Q: The target is a metallothiol transferase from Alphaproteobacteria.

Target sequence: MAGMAVELVGIDHVAINVSDLQKSAAFYEHVFGFTILHTWTTTWMVGRGNVKLGLFYRPDAKSPPDLETVFVVKHVAFLVDGDKFAAAQDALRLSGIPFDGPEDTGIAYSVFFRDPDNIQIELTTYHAASAPS

Starting minibinder: QLYYSMKELLEEAQALYESGDIDLEEFRSLARRAVAGYILFGDPSDEEKEAAVEVLRNALNDPSVSYEERLAAIRRVMQ

In silico complex, binder last:
């Protein structure tokens, strides 16, 4: 603990560009039960518990032409308890959100879907033997 | 895959609350998902989106708003 490295508590939030604040806030409320926590002129913070997103209004933003050829954040992954992972898939189905998976990535099971601006979201649960201590 | 319309979700939430099968907090949660889903899937105009977001921020979140007032506000935006 007395090392030179920065000590973290966790990820406080992730910031994403959105084309429509209302539509994106509705997506995250519909899927995850997030609520609007704070609003600035062109930025909303949404979240539930300790999970928070900053929605930055960028109506003129363009999708990158090929994510494999640009240096951007590839996806946002949320952790789901193992005993809740089947229920999470059911909730996505009932929410009308198509998703890929479940996929066994070797250490975890994951499902993948997209927000209104095509940002990739992953839900992950670790194999019991692979869970971080 | 079974898909609920947002109006059907609201009607179910109303019926469950009025029969006593869910409490007011559970009704609020379902109603918020219905209004949010309407914004997301219903392709509302800018004016309709603004009204629906106002319902999410005010009528559904304010504990001083009665059940009847909440339902009326929701029905106005989800016609």
């Amino acid at each position: 603990m007395a090392g030179m490295a920065v000590e973290l508590v966790g990820i406080d939030h992730v910031a994403i560009n959105v084309s429509d604040l209302q539509k994106s806030a509705a997506f995250y409320e519909h899927v995850f039960g997030f609520t609007i926590l704070h609003t600035w002129t062109t930025t909303w913070m949404v979240g539930r518990g300790n999970v928070k997103l900053g929605l930055f209004y960028r109506p003129d933003a363009k999708s990158p032409p090929d994510l494999e050829t640009v240096f951007v954040v590839k996806h946002v992954a949320f952790l789901v308890d193992g005993d809740k992972f089947a229920a999470a898939q059911d909730a996505l189905r009932l929410s009308g959100i198509p998703f890929d998976g479940p996929e066994d990535t070797g250490i975890a099971y994951s499902v993948f879907f997209r927000d209104p601006d095509n940002i990739q979201i992953e839900l992950t649960t670790y194999h019991a033997a692979s869970a971080p201590s | 895959q079974l898909y609920y319309s947002m109006k059907e979700l609201l009607e179910e939430a109303q019926a469950l609350y009025e029969s006593g099968d869910i409490d007011l907090e559970e009704f609020r949660s379902l109603a918020r998902r219905a209004v949010a889903g309407y914004i997301l899937f219903g392709d509302p105009s800018d004016e309709e989106k603004e009204a629906a977001v106002e319902v999410l921020r005010n009528a559904l979140n304010d504990p001083s708003v009665s059940y009847e007032e909440r339902l009326a506000a929701i029905r106005r935006v989800m016609q």

A: Every structure and outcome here is a computed prediction and may not reflect real binding.

Q: Does the candidate with binder replacements R32Y, L40A and F41M give the target a stronger partner than the starting design, our template?

A: No, a far weaker one is predicted, with no reliable bound structure. In the template's second helix, R32 forms a salt bridge with target E29 and rests on T35, L40 packs against target K23, F27 and H30, and F41 against target H30 and S95. Losing both charge and hydrophobic bulk could explain it.

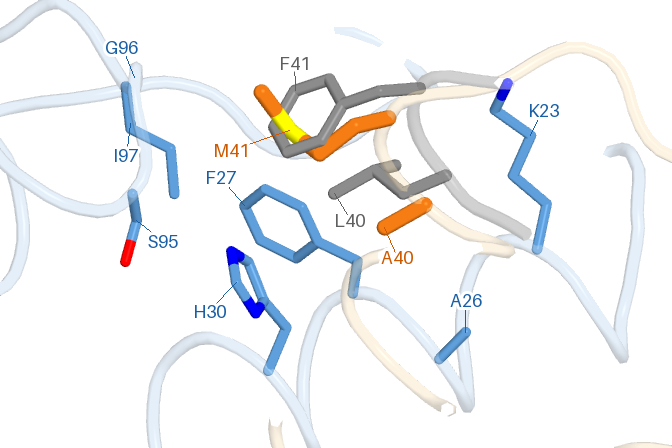
L40A and F41M near target K23, F27, H30 and S95, with old side chains gray, new ones orange and target residues blue. Throughout, dashed lines are the polar contacts of just the one model drawn; a bond that most other predictions lack is treated as absent in the text.

Q: I'm tempted to drop the candidate with R32H, R33N and F41M. Would I miss a better binder?

A: No, drop it; predicted binding declines steeply, and its placement is uncertain. The template's R33 hydrogen-bonds to target S95 and makes a backbone hydrogen bond with target H30. Asparagine may be too short for S95, while a mostly neutral histidine poorly mimics R32.

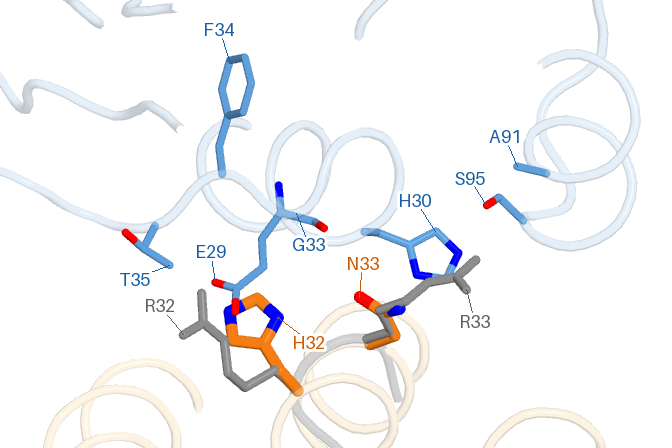
R33N and R32H, overlaid on the template's pose, near target E29, H30 and S95.

Q: Do Y3W, R33M and L40I leave affinity intact?

A: No, predicted affinity drops sharply, with no trustworthy complex. Binder Y3 has no lasting target contact, so suspicion falls on methionine lacking R33's hydrogen-bond donors and isoleucine reshaping the L40 contact.

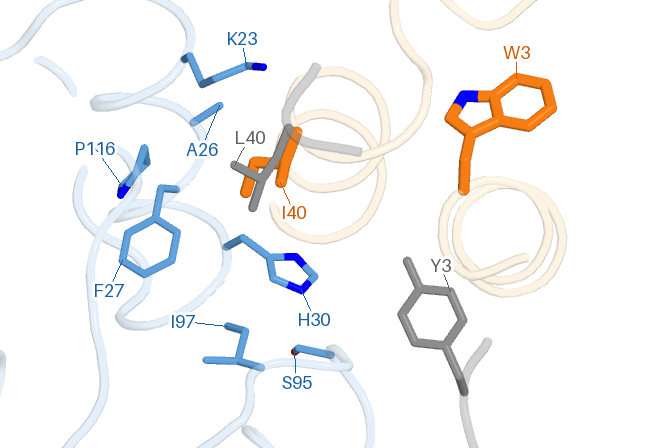
L40I and Y3W near target F27, H30 and S95.

Q: What is the expected affinity change for R32K, R33A and L56I?

A: A large decrease, with no clear binding mode. Lysine keeps R32's charge with a different geometry, alanine removes most of R33, and isoleucine alters L56, which lies against target E29 from the third helix. Any of these could contribute.

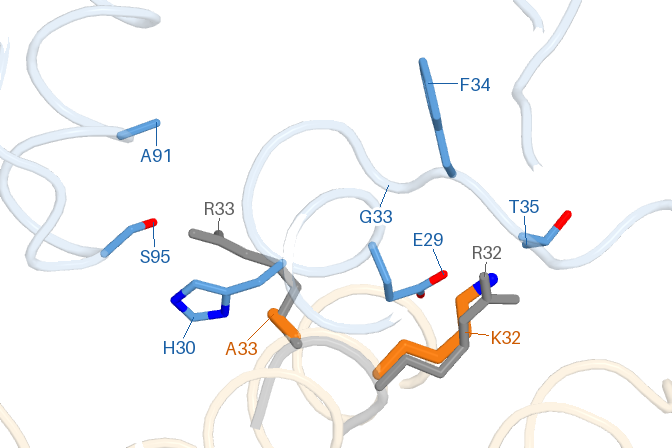
R32K and R33A near target E29, T35 and S95.

Q: Do L2M, R32P and L56M make the binder stickier?

A: No, far less sticky in the prediction, and no dependable arrangement emerges. Binder L2 makes no steady contact, and methionine keeps position 56 hydrophobic. Proline is the likeliest problem, since it cannot pair with target E29 and tends to break helices.

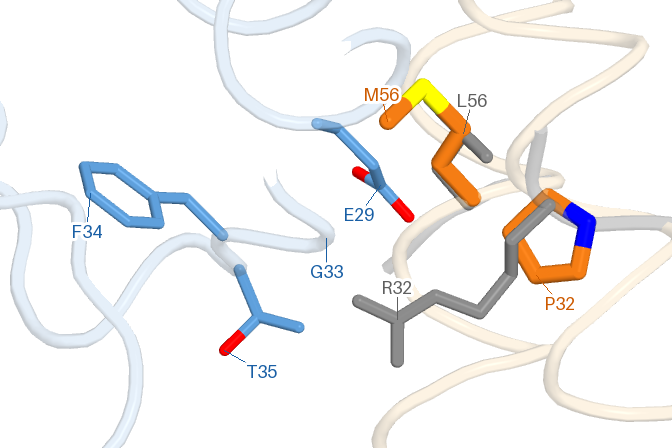
R32P and L56M, overlaid on the template's pose, near target E29 and T35.

Q: Is R32E alone likely to gain or lose affinity?

A: Likely to lose a great deal, with no convincing complex. Glutamate puts a negative charge where arginine paired with target E29, presumably turning attraction into repulsion.

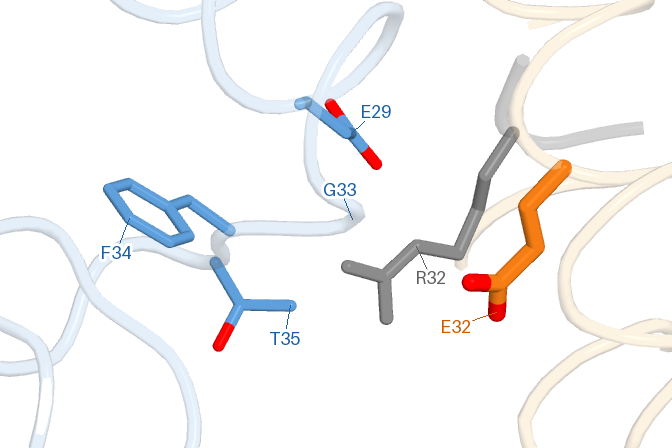
R32E near target E29 and T35.

Q: Do Q1F, L40I and L56G give the target a stronger partner?

A: No, a much weaker one is expected, and its position is unresolved. Binder Q1 is a loop residue without steady contact. Glycine removes the side chain lying on target E29 and may loosen the third helix, compounding any cost of L40I.

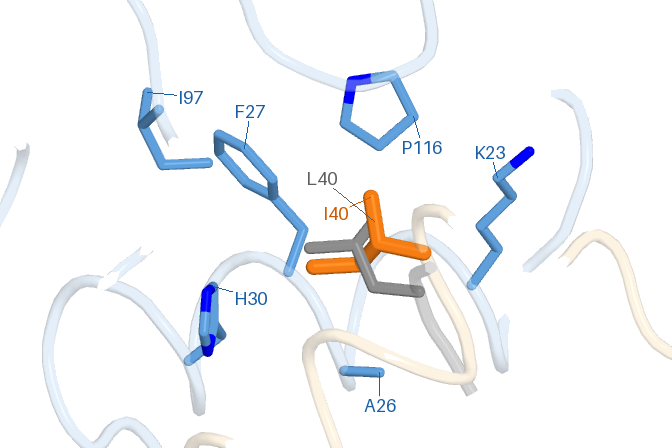
L40I near target K23, F27 and H30.

Q: Would dropping R32Y, on its own, mean missing a better binder?

A: No, drop it; predicted binding falls heavily, with no credible docking. Tyrosine offers a packing surface but no positive charge for target E29. Even without charge reversal, losing this arginine appears costly.

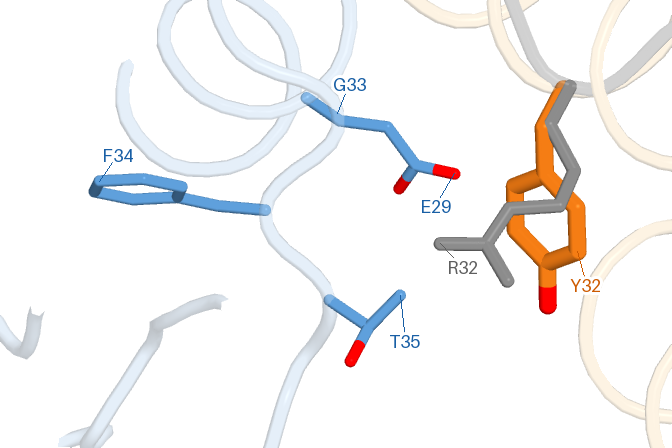
R32Y, overlaid on the template's pose, near target E29 and T35.

Q: Does L24D leave affinity intact?

A: Better than that: predicted affinity increases greatly, and this candidate becomes the template. Position 24, in the binder's second helix, has no steady target contact before or after, so contacts don't explain the gain. Aspartate often stabilizes the start of a helix, which is one possible reason.

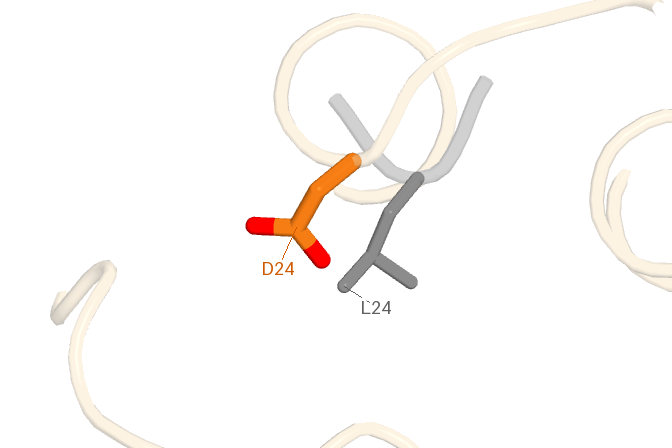
L24D, with no target residue close enough to draw.

Q: What affinity change is expected from L40T, K49D and V65G?

A: A large decrease, leaving the binding mode undefined. Threonine is smaller and more polar than L40. Binder K49 forms a salt bridge with target D20 and leans on Q22, so aspartate there probably repels D20. V65 is a binder loop residue without steady contact.

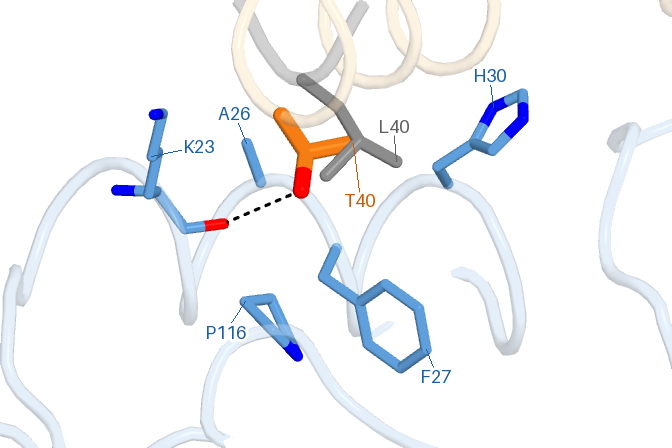
L40T near target K23, F27 and H30.

Q: Do R32N, G37W and L40M make the binder stickier?

A: No, it is predicted to be much less sticky, with no reliable placement. Asparagine gives up the salt bridge to target E29, and methionine reshapes the L40 contact. Binder G37 only grazes target H30, but tryptophan could crowd that spot.

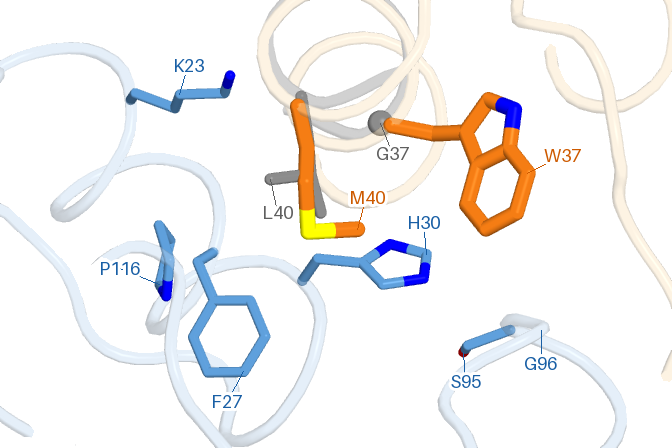
L40M and G37W near target F27, H30 and S95.

Q: Assess whether A36S, L56R and R57K are likely to gain or lose affinity.

A: Likely to lose heavily, with the complex left uncertain. Binder A36 nestles against target A26, E29 and H30, where a hydroxyl may be hard to accommodate. Arginine at 56 could in principle pair with target E29, but doesn't rescue this combination. R57K also alters the side chain resting on target I36.

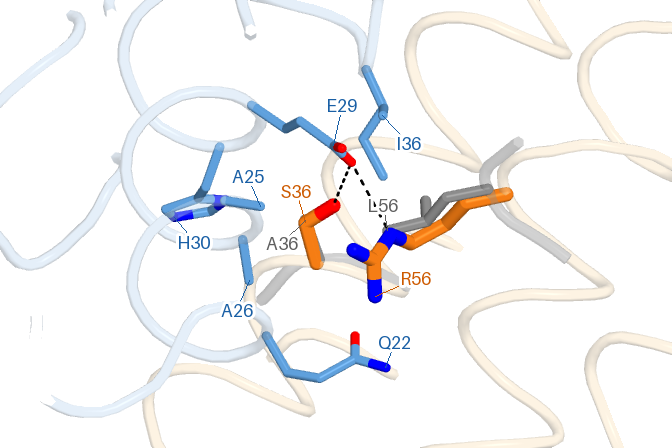
A36S and L56R near target A26, E29 and H30.

Q: Do A36H, L56N and R57W give the target a stronger partner?

A: No, a far weaker one is modelled, without a trustworthy bound structure. Histidine probably overfills A36's space, asparagine makes the contact with target E29 shorter and polar, and tryptophan puts a rigid ring beside target I36. Their effects can't be separated.

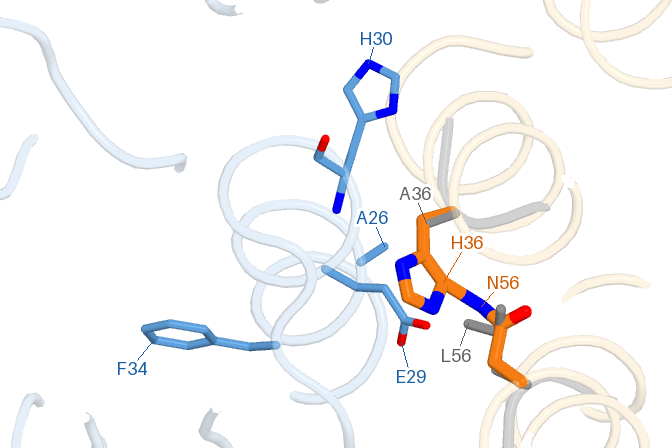
A36H and L56N, overlaid on the template's pose, near target A26, E29 and H30.

Q: I'm tempted to drop the candidate with L10F, F41Y and L56M. Would I miss a better binder?

A: No, it is predicted to bind about the same, so the template stays. Tyrosine keeps F41's packing on target H30 and adds a hydrogen bond to the backbone of target S95, but binder R33 loses its bond to S95, perhaps cancelling the benefit. M56 lies on target E29 as leucine did, and position 10 still makes no steady contact.

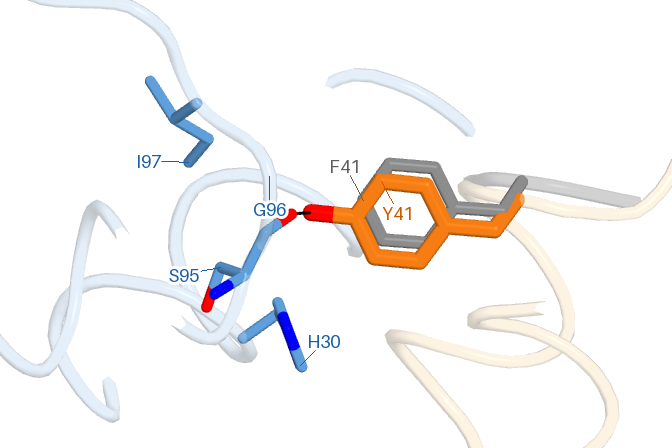
F41Y near target H30 and S95.

Q: Do R32K, I39E and V53M leave affinity intact?

A: No, computed affinity drops steeply, with no clear docking. Binder I39 covers target A26, a nonpolar contact ill suited to glutamate. V53 fits against target Q22 and W44, where methionine may be too long. Lysine's own effect remains unclear.

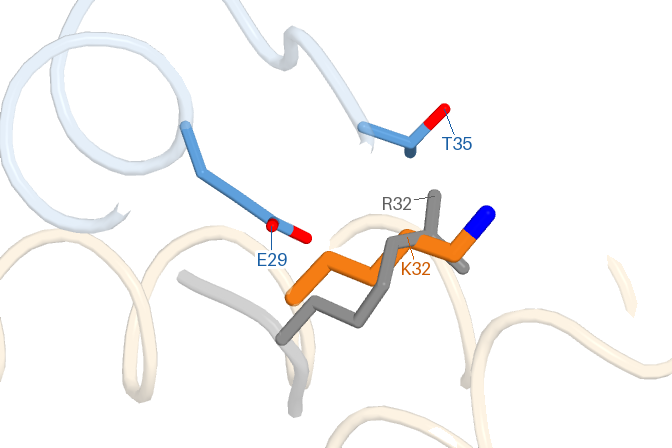
R32K, overlaid on the template's pose, near target E29 and T35.

Q: What is the expected affinity change for L40I alone?

A: A clear decrease. Isoleucine keeps target F27 and H30 and trades K23 for A26, while binder L56 loses contact with target E29. Branching closer to the backbone may shift how the binder sits.

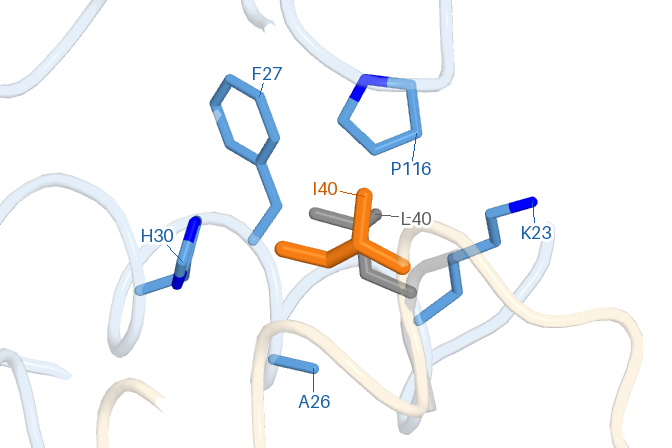
L40I near target K23, A26, F27 and H30.

Q: Do S29A, L56M and R70Q make the binder stickier?

A: Yes, stickier in the prediction, and all three enter the template. M56 retains the packing on target E29, and binder L40 gains contact with target A26. Binder positions 29 and 70 make no steady contacts, though alanine may stabilize the second helix. No single replacement can take the credit.

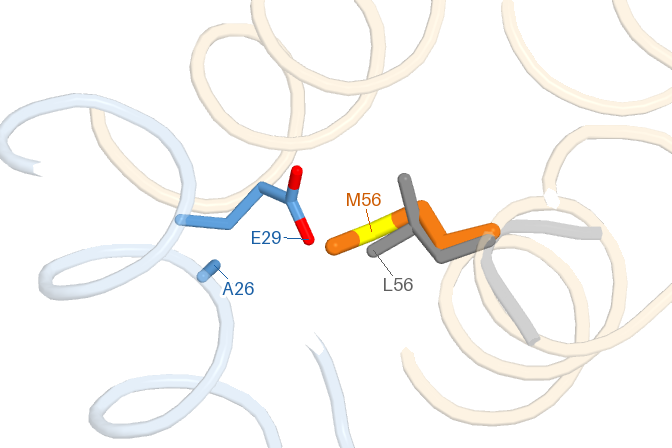
L56M near target A26 and E29.

Q: Is A36Y likely to gain or lose affinity?

A: Likely to lose a lot, with no dependable complex. The space enclosed by target A26, E29 and H30 fits alanine's methyl group, and a tyrosine ring probably forces the helices apart.

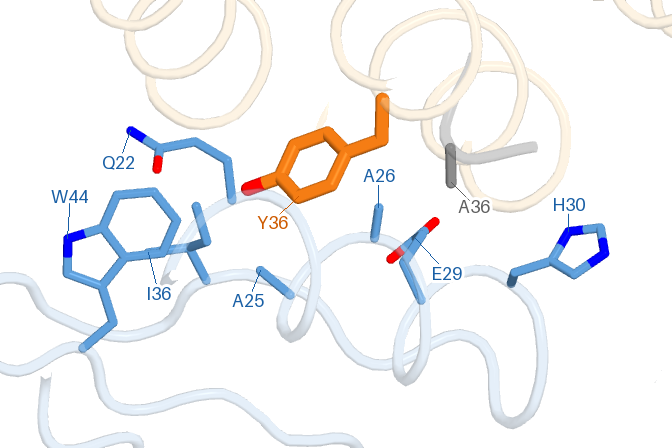
A36Y near target A26, E29 and H30.

Q: Do Y38W, F41Y and N58D give the target a stronger partner?

A: Yes, a stronger one is predicted, and all three are kept. Y41 still packs on target H30 and adds hydrogen bonds to H30 and the backbone of target S95, this time with binder R33 also bonded to S95. That may help, but W38 and D58 could contribute indirectly despite making no steady contact.

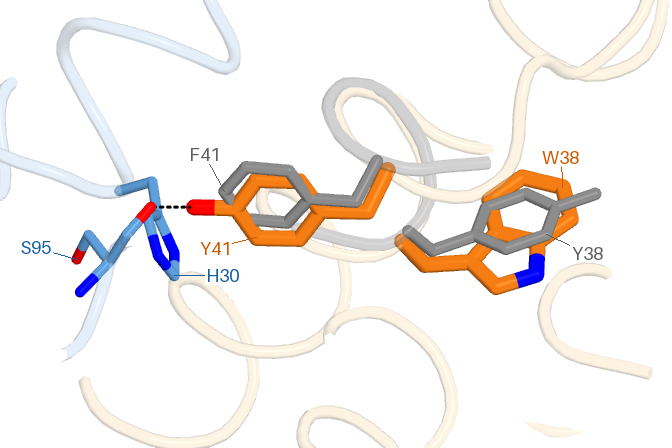
F41Y and Y38W near target H30 and S95.

Q: Which design is best overall?

A: That last candidate, carrying L24D, S29A, Y38W, F41Y, L56M, N58D and R70Q. It is predicted to bind far better than the start, through a confidently modelled interface.

Final sequence: QLYYSMKELLEEAQALYESGDIDDEEFRALARRAVAGWILYGDPSDEEKEAAVEVMRDALNDPSVSYEEQLAAIRRVMQ

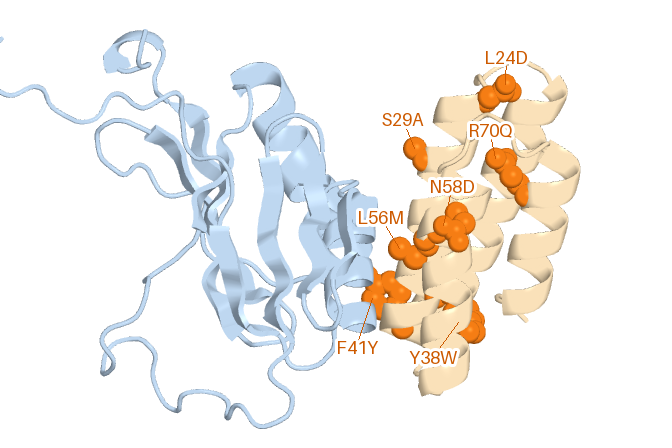
The final complex, with the target pale blue, the binder pale orange and side chains that differ from the start as orange spheres.

Q: What does this target want from a binder?

A: The predictions favor a binder whose second helix lies along target A26, F27, E29 and H30. Single replacements support arginine at binder position 32 for target E29, a small alanine at 36, and leucine over isoleucine at 40. Aspartate at 24 is strongly favored despite making no steady contact.

Evidence elsewhere comes from contacts and combined replacements. Target H30 and S95 suit hydrogen-bonding partners, binder R33 and Y41, and binder M6 also packs on H30. Hydrophobic I39 covers target A26. From the third helix, K49 pairs with target D20, V53 meets target Q22 and W44, methionine or leucine at 56 lies on target E29, and R57 rests on target I36.

The predictions argue against losing the arginine at 32, adding bulk at 36 or reshaping the leucine at 40, and more tentatively against acidic residues at 39 or 49.